Shaping a minibinder against a bacterial HEPN domain protein

The surface the binder covers on this bacterial HEPN domain-containing protein is largely helical, with small and hydrophobic side chains lying among charged ones. The binder is a 63-residue protein with an acidic opening loop and three helices, of which the first and third face the target.

Target sequence: MTSEQEALIAKAERSLAAAKTLHAEKHPDFAISRLYYAMFYLAEALLLGDGLTFSRHSAVIAAFGKHFAKTARLPAEYHLFLREAQDMRNLGDYDTGATLTEADSAEQLRRADDFLQVAQRFLDDMSKR

Starting binder: EDEDEDEIEDWELEEFIKYLKKEAKRAGVDAKEMEREIRSIGDRKEAFKLYMLYMRILKKLEQ

Backbone model:
């Protein structure tokens, strides 16, 4: 891995850690926001391994889908998880009738933690090649 | 908001429906009507919003 990829993974790890605290303190909307960023940084780190960077969140999410999910380089569910995380973050940021629950943030925690492990394993395997 | 959105492709719609069926099975619910309704929407972004609505309903039923 490059130092830039390592920095993105570190950002994902810090975001995940923050989300665990927010979830434990019963702030599911804040936890979900951090979990979106955790997954987003993982997608950026993976794309950077292909030499790809983007300035817009939507471009990162679309490129991750096309380069890793559509091609089956990673299980397609991680792209779905990232799109759902984006939708849930947008809902929590702009909807005063908040529908995000502790069950929602618990599920997103499991998803982000799984994605972190898979992304790190993938990047480690690419470095050996 | 409009510039931060992109087109959802056909392969993505298939993944939504695959995951919906998985969650419906966990909830003990037949996904057939939900799938049909999602597929009937021409705008894939609106189809994704309906998918998210059904996922929230299915999660409540699993309680």
């Amino acid at each position: 891995m490059t130092s830039e990829q390592e920095a993105l993974i570190a950002k994902a790890e810090r975001s995940l850690a923050a989300a665990k605290t927010l979830h434990a303190e019963k702030h599911p909307d804040f936890a979900i926001s951090r979990l979106y960023y955790a997954m987003f940084y993982l997608a950026e780190a993976l794309l950077l391994g292909d030499g790809l960077t983007f300035s817009r969140h939507s471009a990162v999410i679309a490129a991750f889908g096309k380069h890793f999910a559509k091609t089956a380089r990673l299980p397609a569910e991680y792209h779905l998880f990232l799109r759902e995380a984006q939708d849930m973050r947008n809902l929590g940021d702009y909807d005063t009738g908040a529908t995000l629950t502790e069950a929602d943030s618990a599920e997103q925690l499991r998803r982000a933690d799984d994605f972190l492990q898979v992304a790190q394993r993938f990047l480690d395997d690419m470095s050996k090649r | 908001e409009d510039e931060d959105e992109d087109e959802i492709e056909d392969w993505e719609l298939e993944e939504f429906i695959k995951y919906l069926k998985k969650e419906a099975k966990r909830a003990g619910v037949d996904a057939k009507e939900m799938e049909r309704e999602i597929r009937s929407i021409g705008d894939r972004k609106e189809a994704f919003k309906l998918y998210m609505l059904y996922m929230r309903i299915l999660k409540k039923l699993e309680q």

The structures and binding effects described here are inferred by computation, and none has been observed in an experiment. Each mutant is made from the baseline, the best design so far, and compared with it. Swaps always refer to the binder, and because they come in groups, an outcome belongs to the whole group.

The mutant E3Y/E15P/K49R has a strongly negative predicted effect. In the baseline, binder E3 in the opening loop grazes target R56, E15 in the first helix rests on target A76, and K49 in the third has no lasting partner. The mutant cannot be placed reliably, so these modest contacts leave the loss unexplained.

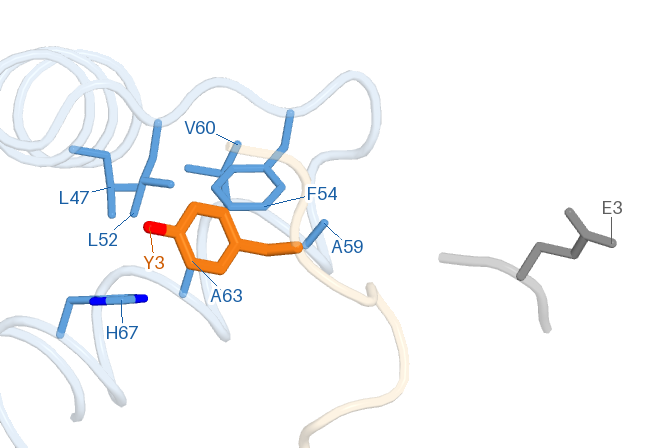
E3Y overlaid on the earlier pose near target F54, A63 and H67, with the old side chain gray, the new one orange and target residues blue. Here and below, any dashes link polar atoms that lie close in one sampled model; only those that persist from model to model count as bonds in the text.

With R26K/M34F/M52R, the modelled interaction gets much weaker, and no dependable pose emerges. Of these binder residues only M52 has steady contacts, lying against target E84 and D87. Arginine might seem a natural partner for acids, but methionine may fit better along their carbon stems. M34F could also disturb the binder's second helix.

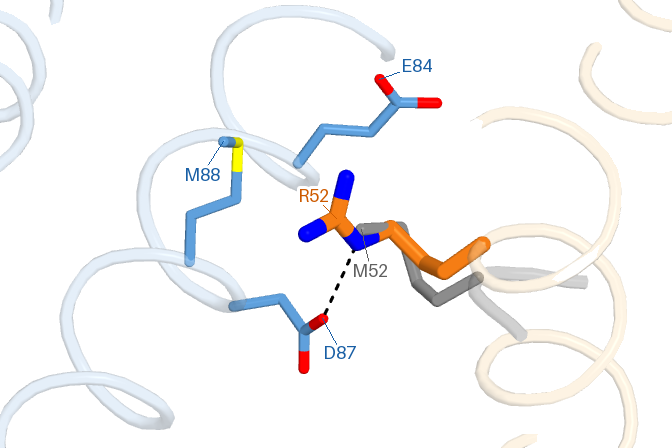
M52R beside target E84, D87 and M88.

For W11K/Y19M/K22H the predicted effect is negative, with the binding position uncertain. Binder W11 covers target G65, A69, K70 and H79, where the small glycine and alanine leave room for a broad ring that lysine cannot imitate. Binder Y19 touches target L80 and F81 and hydrogen-bonds to R111, while K22 only brushes target E77. Losing either aromatic ring could account for the result.

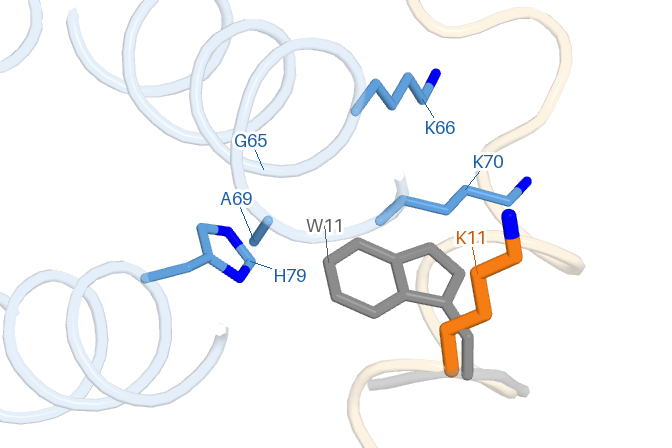
W11K overlaid on the earlier pose near target G65, A69, K70 and H79.

E3L/E5D/E9I also weakens the modelled interaction and leaves the pose unresolved. Binder E3 and E5 only skim the target, but E9 forms salt bridges with target K66 and K70. Isoleucine cannot pair with those lysines, which is a plausible cost.

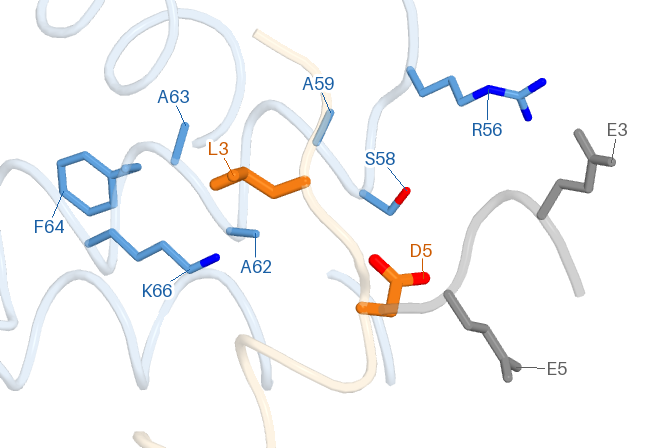
E3L and E5D overlaid on the earlier pose near target R56, S58, A62 and K66.

E3Y/E23Y/M55R makes the modelled interaction much stronger and becomes the baseline. The pose shifts, and binder Y3 now lies against target F54, A63, K66 and H67, hydrogen-bonding to the histidine. Binder positions 23 and 55 previously lacked steady partners. Now Y23 hydrogen-bonds to target R111, while R55 touches target M88 and forms salt bridges with E84 and E107, despite the nearby positive charge of R111.

Elsewhere, binder E5 gains a salt bridge to target R56, and binder K59 is no longer close to the like charge of target R111. The gain probably reflects a wider interface and better matched charges. E3Y also appeared in a losing mutant, so it is no guarantee of improvement.

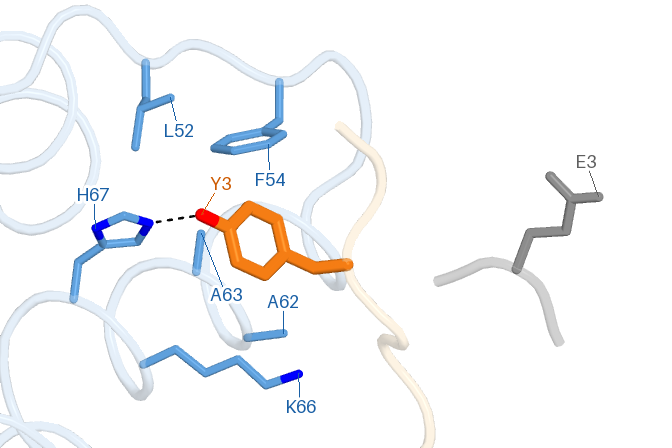
E3Y near target F54, A63, K66 and H67, with the old binder overlaid on the new pose.

The predicted effect of Y3M/E9Q/Y19R is large and negative. Binder M3 keeps none of the tyrosine's contacts, and Q9 gives up the salt bridge to target K70. Binder R19 still reaches target L80 and F81, but loses the hydrogen bond Y19 now makes to target E77 and brings a positive charge near R111. Lost anchoring and added repulsion may both contribute.

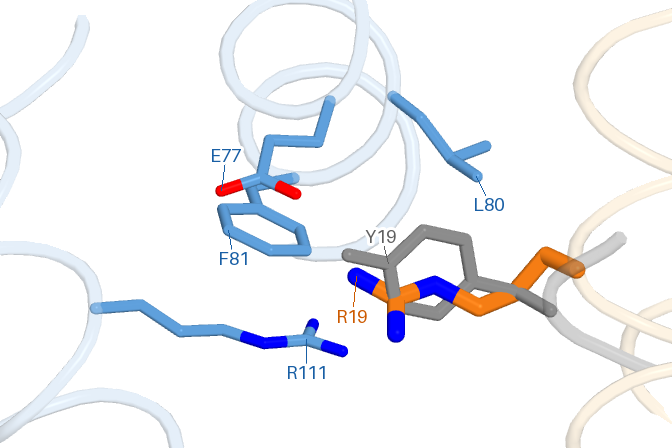
Y19R among target E77, L80, F81 and R111.

Under E9D/W11H/M52N the modelled interaction weakens sharply, and no placement is trustworthy. Each swap shrinks a contacting side chain. Binder D9 has less reach toward target K70, H11 offers less surface to target G65 and A69, and N52 is shorter and more polar than the methionine beside target E84 and D87. Keeping a charge or a ring may not suffice when size changes.

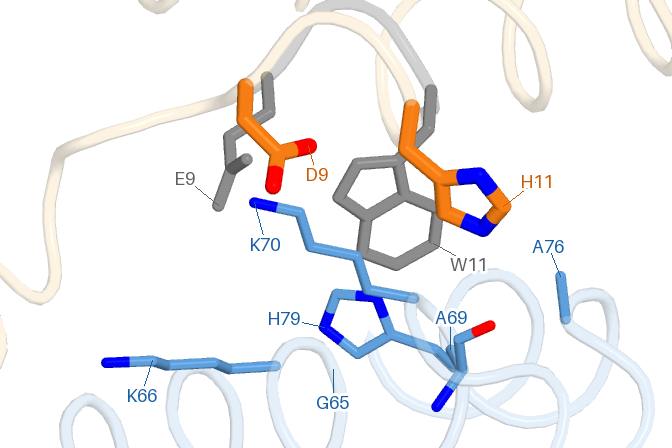
W11H and E9D near target G65, K66, A69, K70 and H79.

D4E/E15R/F48Y has a strongly negative predicted effect too, again without a reliable pose. Binder D4 hardly meets target A62, F48 leans on target R83, and E15 lies along target A76, E77 and L80. Arginine at 15 would remove a like-charge pairing with target E77, so the contacts offer no clear explanation.

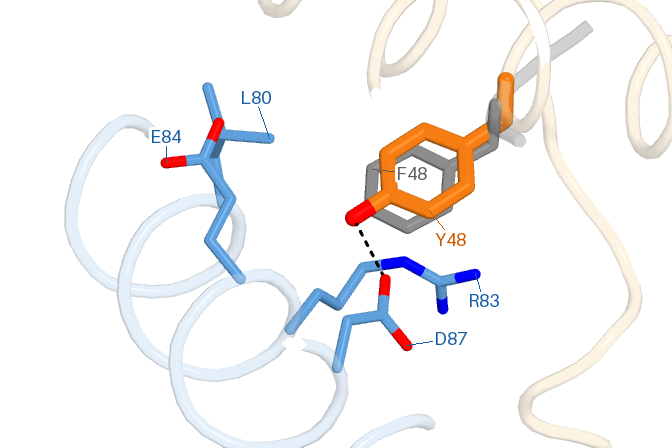
F48Y beside target L80, R83, E84 and D87.

For E15P/Y19Q/I41Q the predicted effect is positive, and all three swaps carry forward. Binder P15 keeps contact with target A76 and L80 without placing an acid beside E77. Proline often disrupts helices, but may be tolerated this near the start of one. Binder Q19 still touches target L80 and F81, while loop position 41 has no steady partner before or after.

Binder K18 gains a salt bridge to target E77 and Y23 a hydrogen bond to target E107, although Y3 leaves target F54, A63 and K66. Better charge matching around target E77 is a reasonable inference. E15P was also in an earlier loss, so its partners evidently matter.

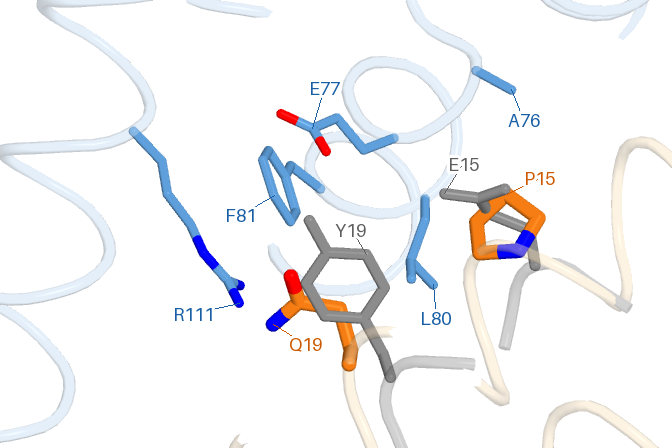
Y19Q and E15P against target A76, E77, L80, F81 and R111.

D4E/G42K/K49R leaves the modelled interaction far weaker. None of these binder positions holds the target steadily, before or after. Yet binder P15 loses target L80, K18 loses target E77 and Y23 loses its bond to target E107, even as Y3 regains target F54. The effect seems indirect, perhaps because replacing a flexible loop glycine alters how the helices sit.

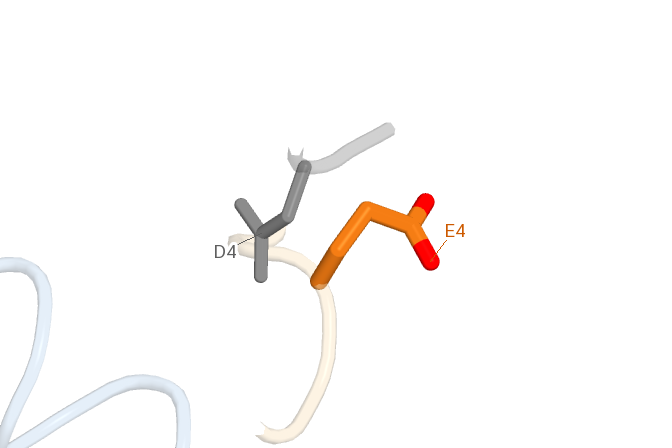
D4E with the old binder overlaid on the new pose, with no target residue near enough to draw.

W11D/Q19W/R56H brings a large negative predicted effect and an uncertain pose. Aspartate removes the binder's ring from target G65, A69, K70 and H79, while tryptophan at 19 may crowd target L80 and F81. Binder R56 had only a glancing contact with target L91. Lysine, histidine and aspartate at 11 have now all accompanied losses, which suggests that the large ring matters.

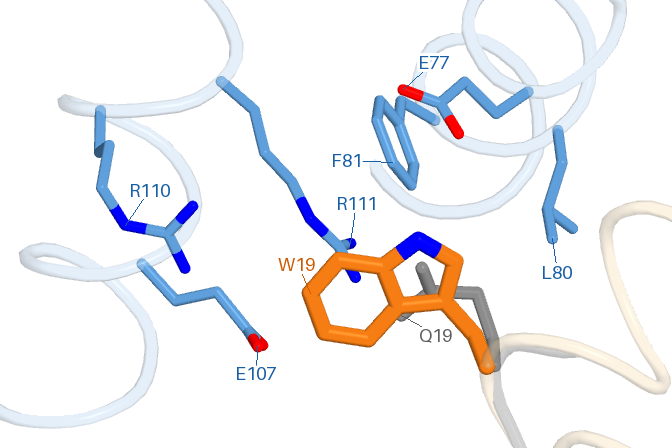
Q19W overlaid on the earlier pose near target L80, F81, E107 and R111.

The modelled interaction gets much weaker with E12Q/F16G/R44K, which cannot be positioned with confidence. Glutamine removes the charge that pairs binder E12 with target R83, a residue that binder R44 only grazes. Glycine at 16 strips away the side chain covering target L80 and may also loosen the first helix.

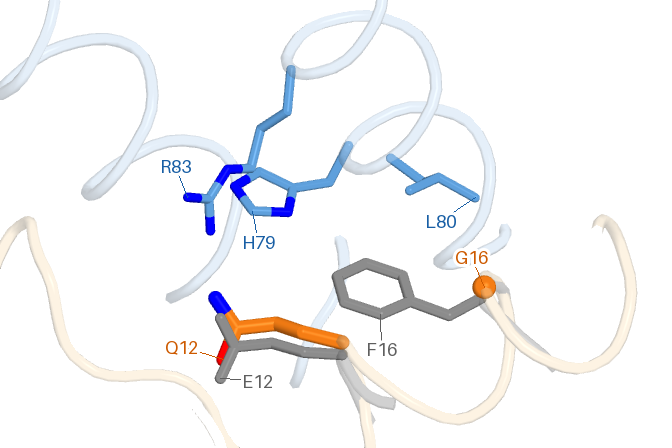
E12Q and F16G near target H79, L80 and R83.

For P15S/Q19E/R56E the predicted effect is strongly negative. Binder S15 only skims target A76 and L80, which proline contacted firmly, and binder E56 has no steady partner. Binder E19 keeps target L80 and F81 and gains a salt bridge to R111, but sits near the acidic E107. Binder K18 also loses target E77. With both charges nearby on the target, a neutral residue may suit binder position 19 best.

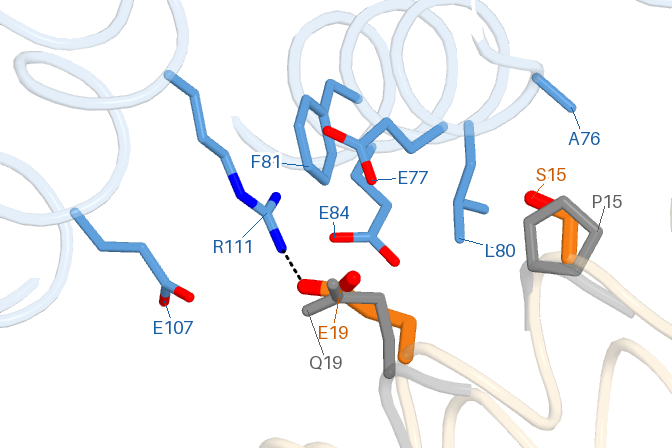
Q19E and P15S near target A76, L80, F81, E107 and R111.

E1R/E12Q/Q19M greatly weakens the modelled interaction, leaving no credible pose. Binder E1 has no lasting contact, and E12Q again removes the charge facing target R83. Methionine at 19 could in principle suit target L80 and F81, but lacks the polar tip of glutamine or tyrosine, so neutrality alone may not be enough.

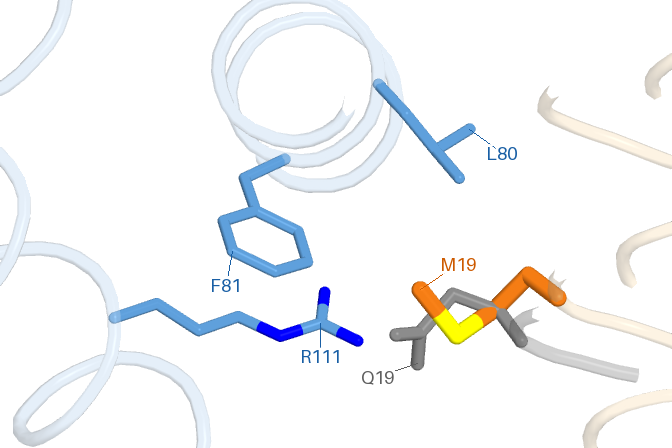
Q19M beside target L80, F81 and R111.

With F16M/D43T/Y54F the modelled interaction gets stronger, giving a new baseline. Binder M16 touches target L80 as phenylalanine did, and binder positions 43 and 54 remain without steady partners. Binder F48 gains contact with target L80 and E84, although R44 now lies near the like-charged target R83. A flexible methionine may let the neighbouring ring settle closer, but either of the other swaps could be responsible.

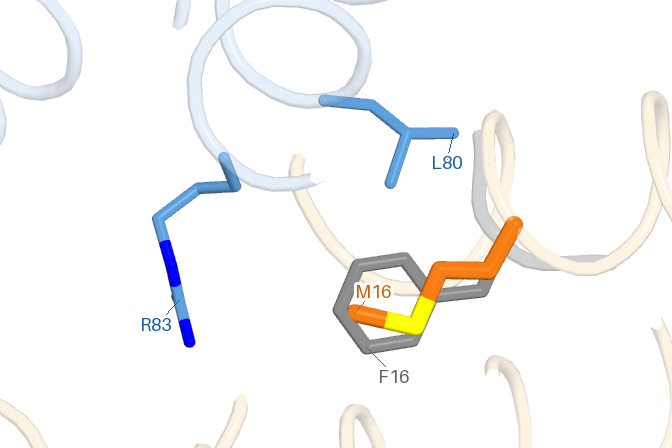
F16M near target L80 and R83.

The predicted effect of F48Y/R55N/K59P is negative by a wide margin. Binder Y48 keeps target L80 and R83 but loses E84 and D87. Binder R55 had salt bridges to target E84, D104 and E107 and touched M88, whereas N55 only hydrogen-bonds to E84. Binder P59 loses the lysine's salt bridge to target E107 and may distort the third helix. Removing positive charges from this acidic patch is a likely cost.

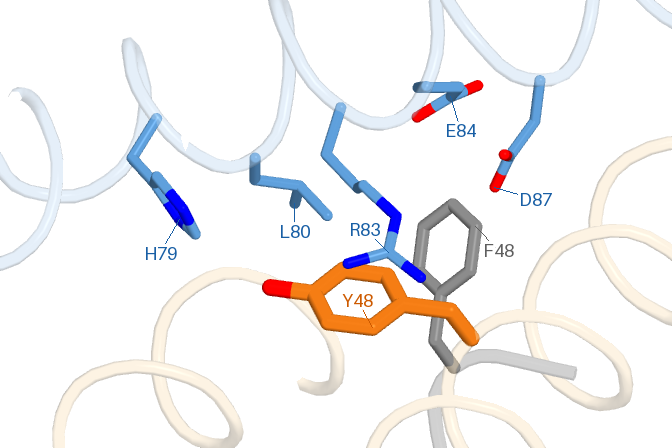
F48Y near target L80, R83, E84 and D87.

The best design overall therefore carries E3Y/E15P/F16M/Y19Q/E23Y/I41Q/D43T/Y54F/M55R. Its interface is modelled with confidence, and its predicted interaction is much stronger than that of the starting binder.

Final binder: EDYDEDEIEDWELEPMIKQLKKYAKRAGVDAKEMEREIRSQGTRKEAFKLYMLFRRILKKLEQ

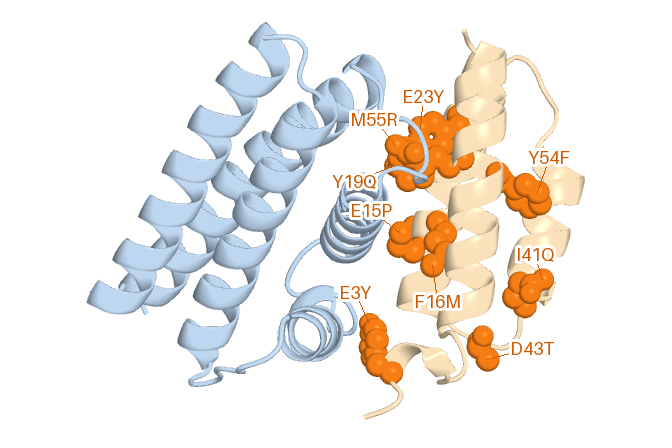
The final complex, with the target pale blue, the binder pale orange and side chains that differ from the start as orange spheres.

For this target, the predictions favor a hydrophobic centre with matched polar groups around it. Binder W11 supplies a broad ring over target G65, A69, K70 and H79, with E9 reaching target K70. Binder P15, M16, F48 and Y51 surround target L80, and M52 lies along target E84 and D87. Position 19 appears to suit a neutral side chain with a polar tip, such as glutamine, which touches target L80 and F81 and hydrogen-bonds to R111. Binder Y23 bonds to target E107 and R111, while Y3 ends up at target A62 and H79. The acidic patch of target E84, D104 and E107 favors long positive side chains, chiefly binder R55, supported by R26, R56 and K59.

Although no swap was tested alone, the predictions argue against shrinking binder residues 11, 16 or 52 to small side chains, neutralizing 9 or 12, placing a charge at 19, adding a hydroxyl at 48, or removing the positive charges at 55 and 59.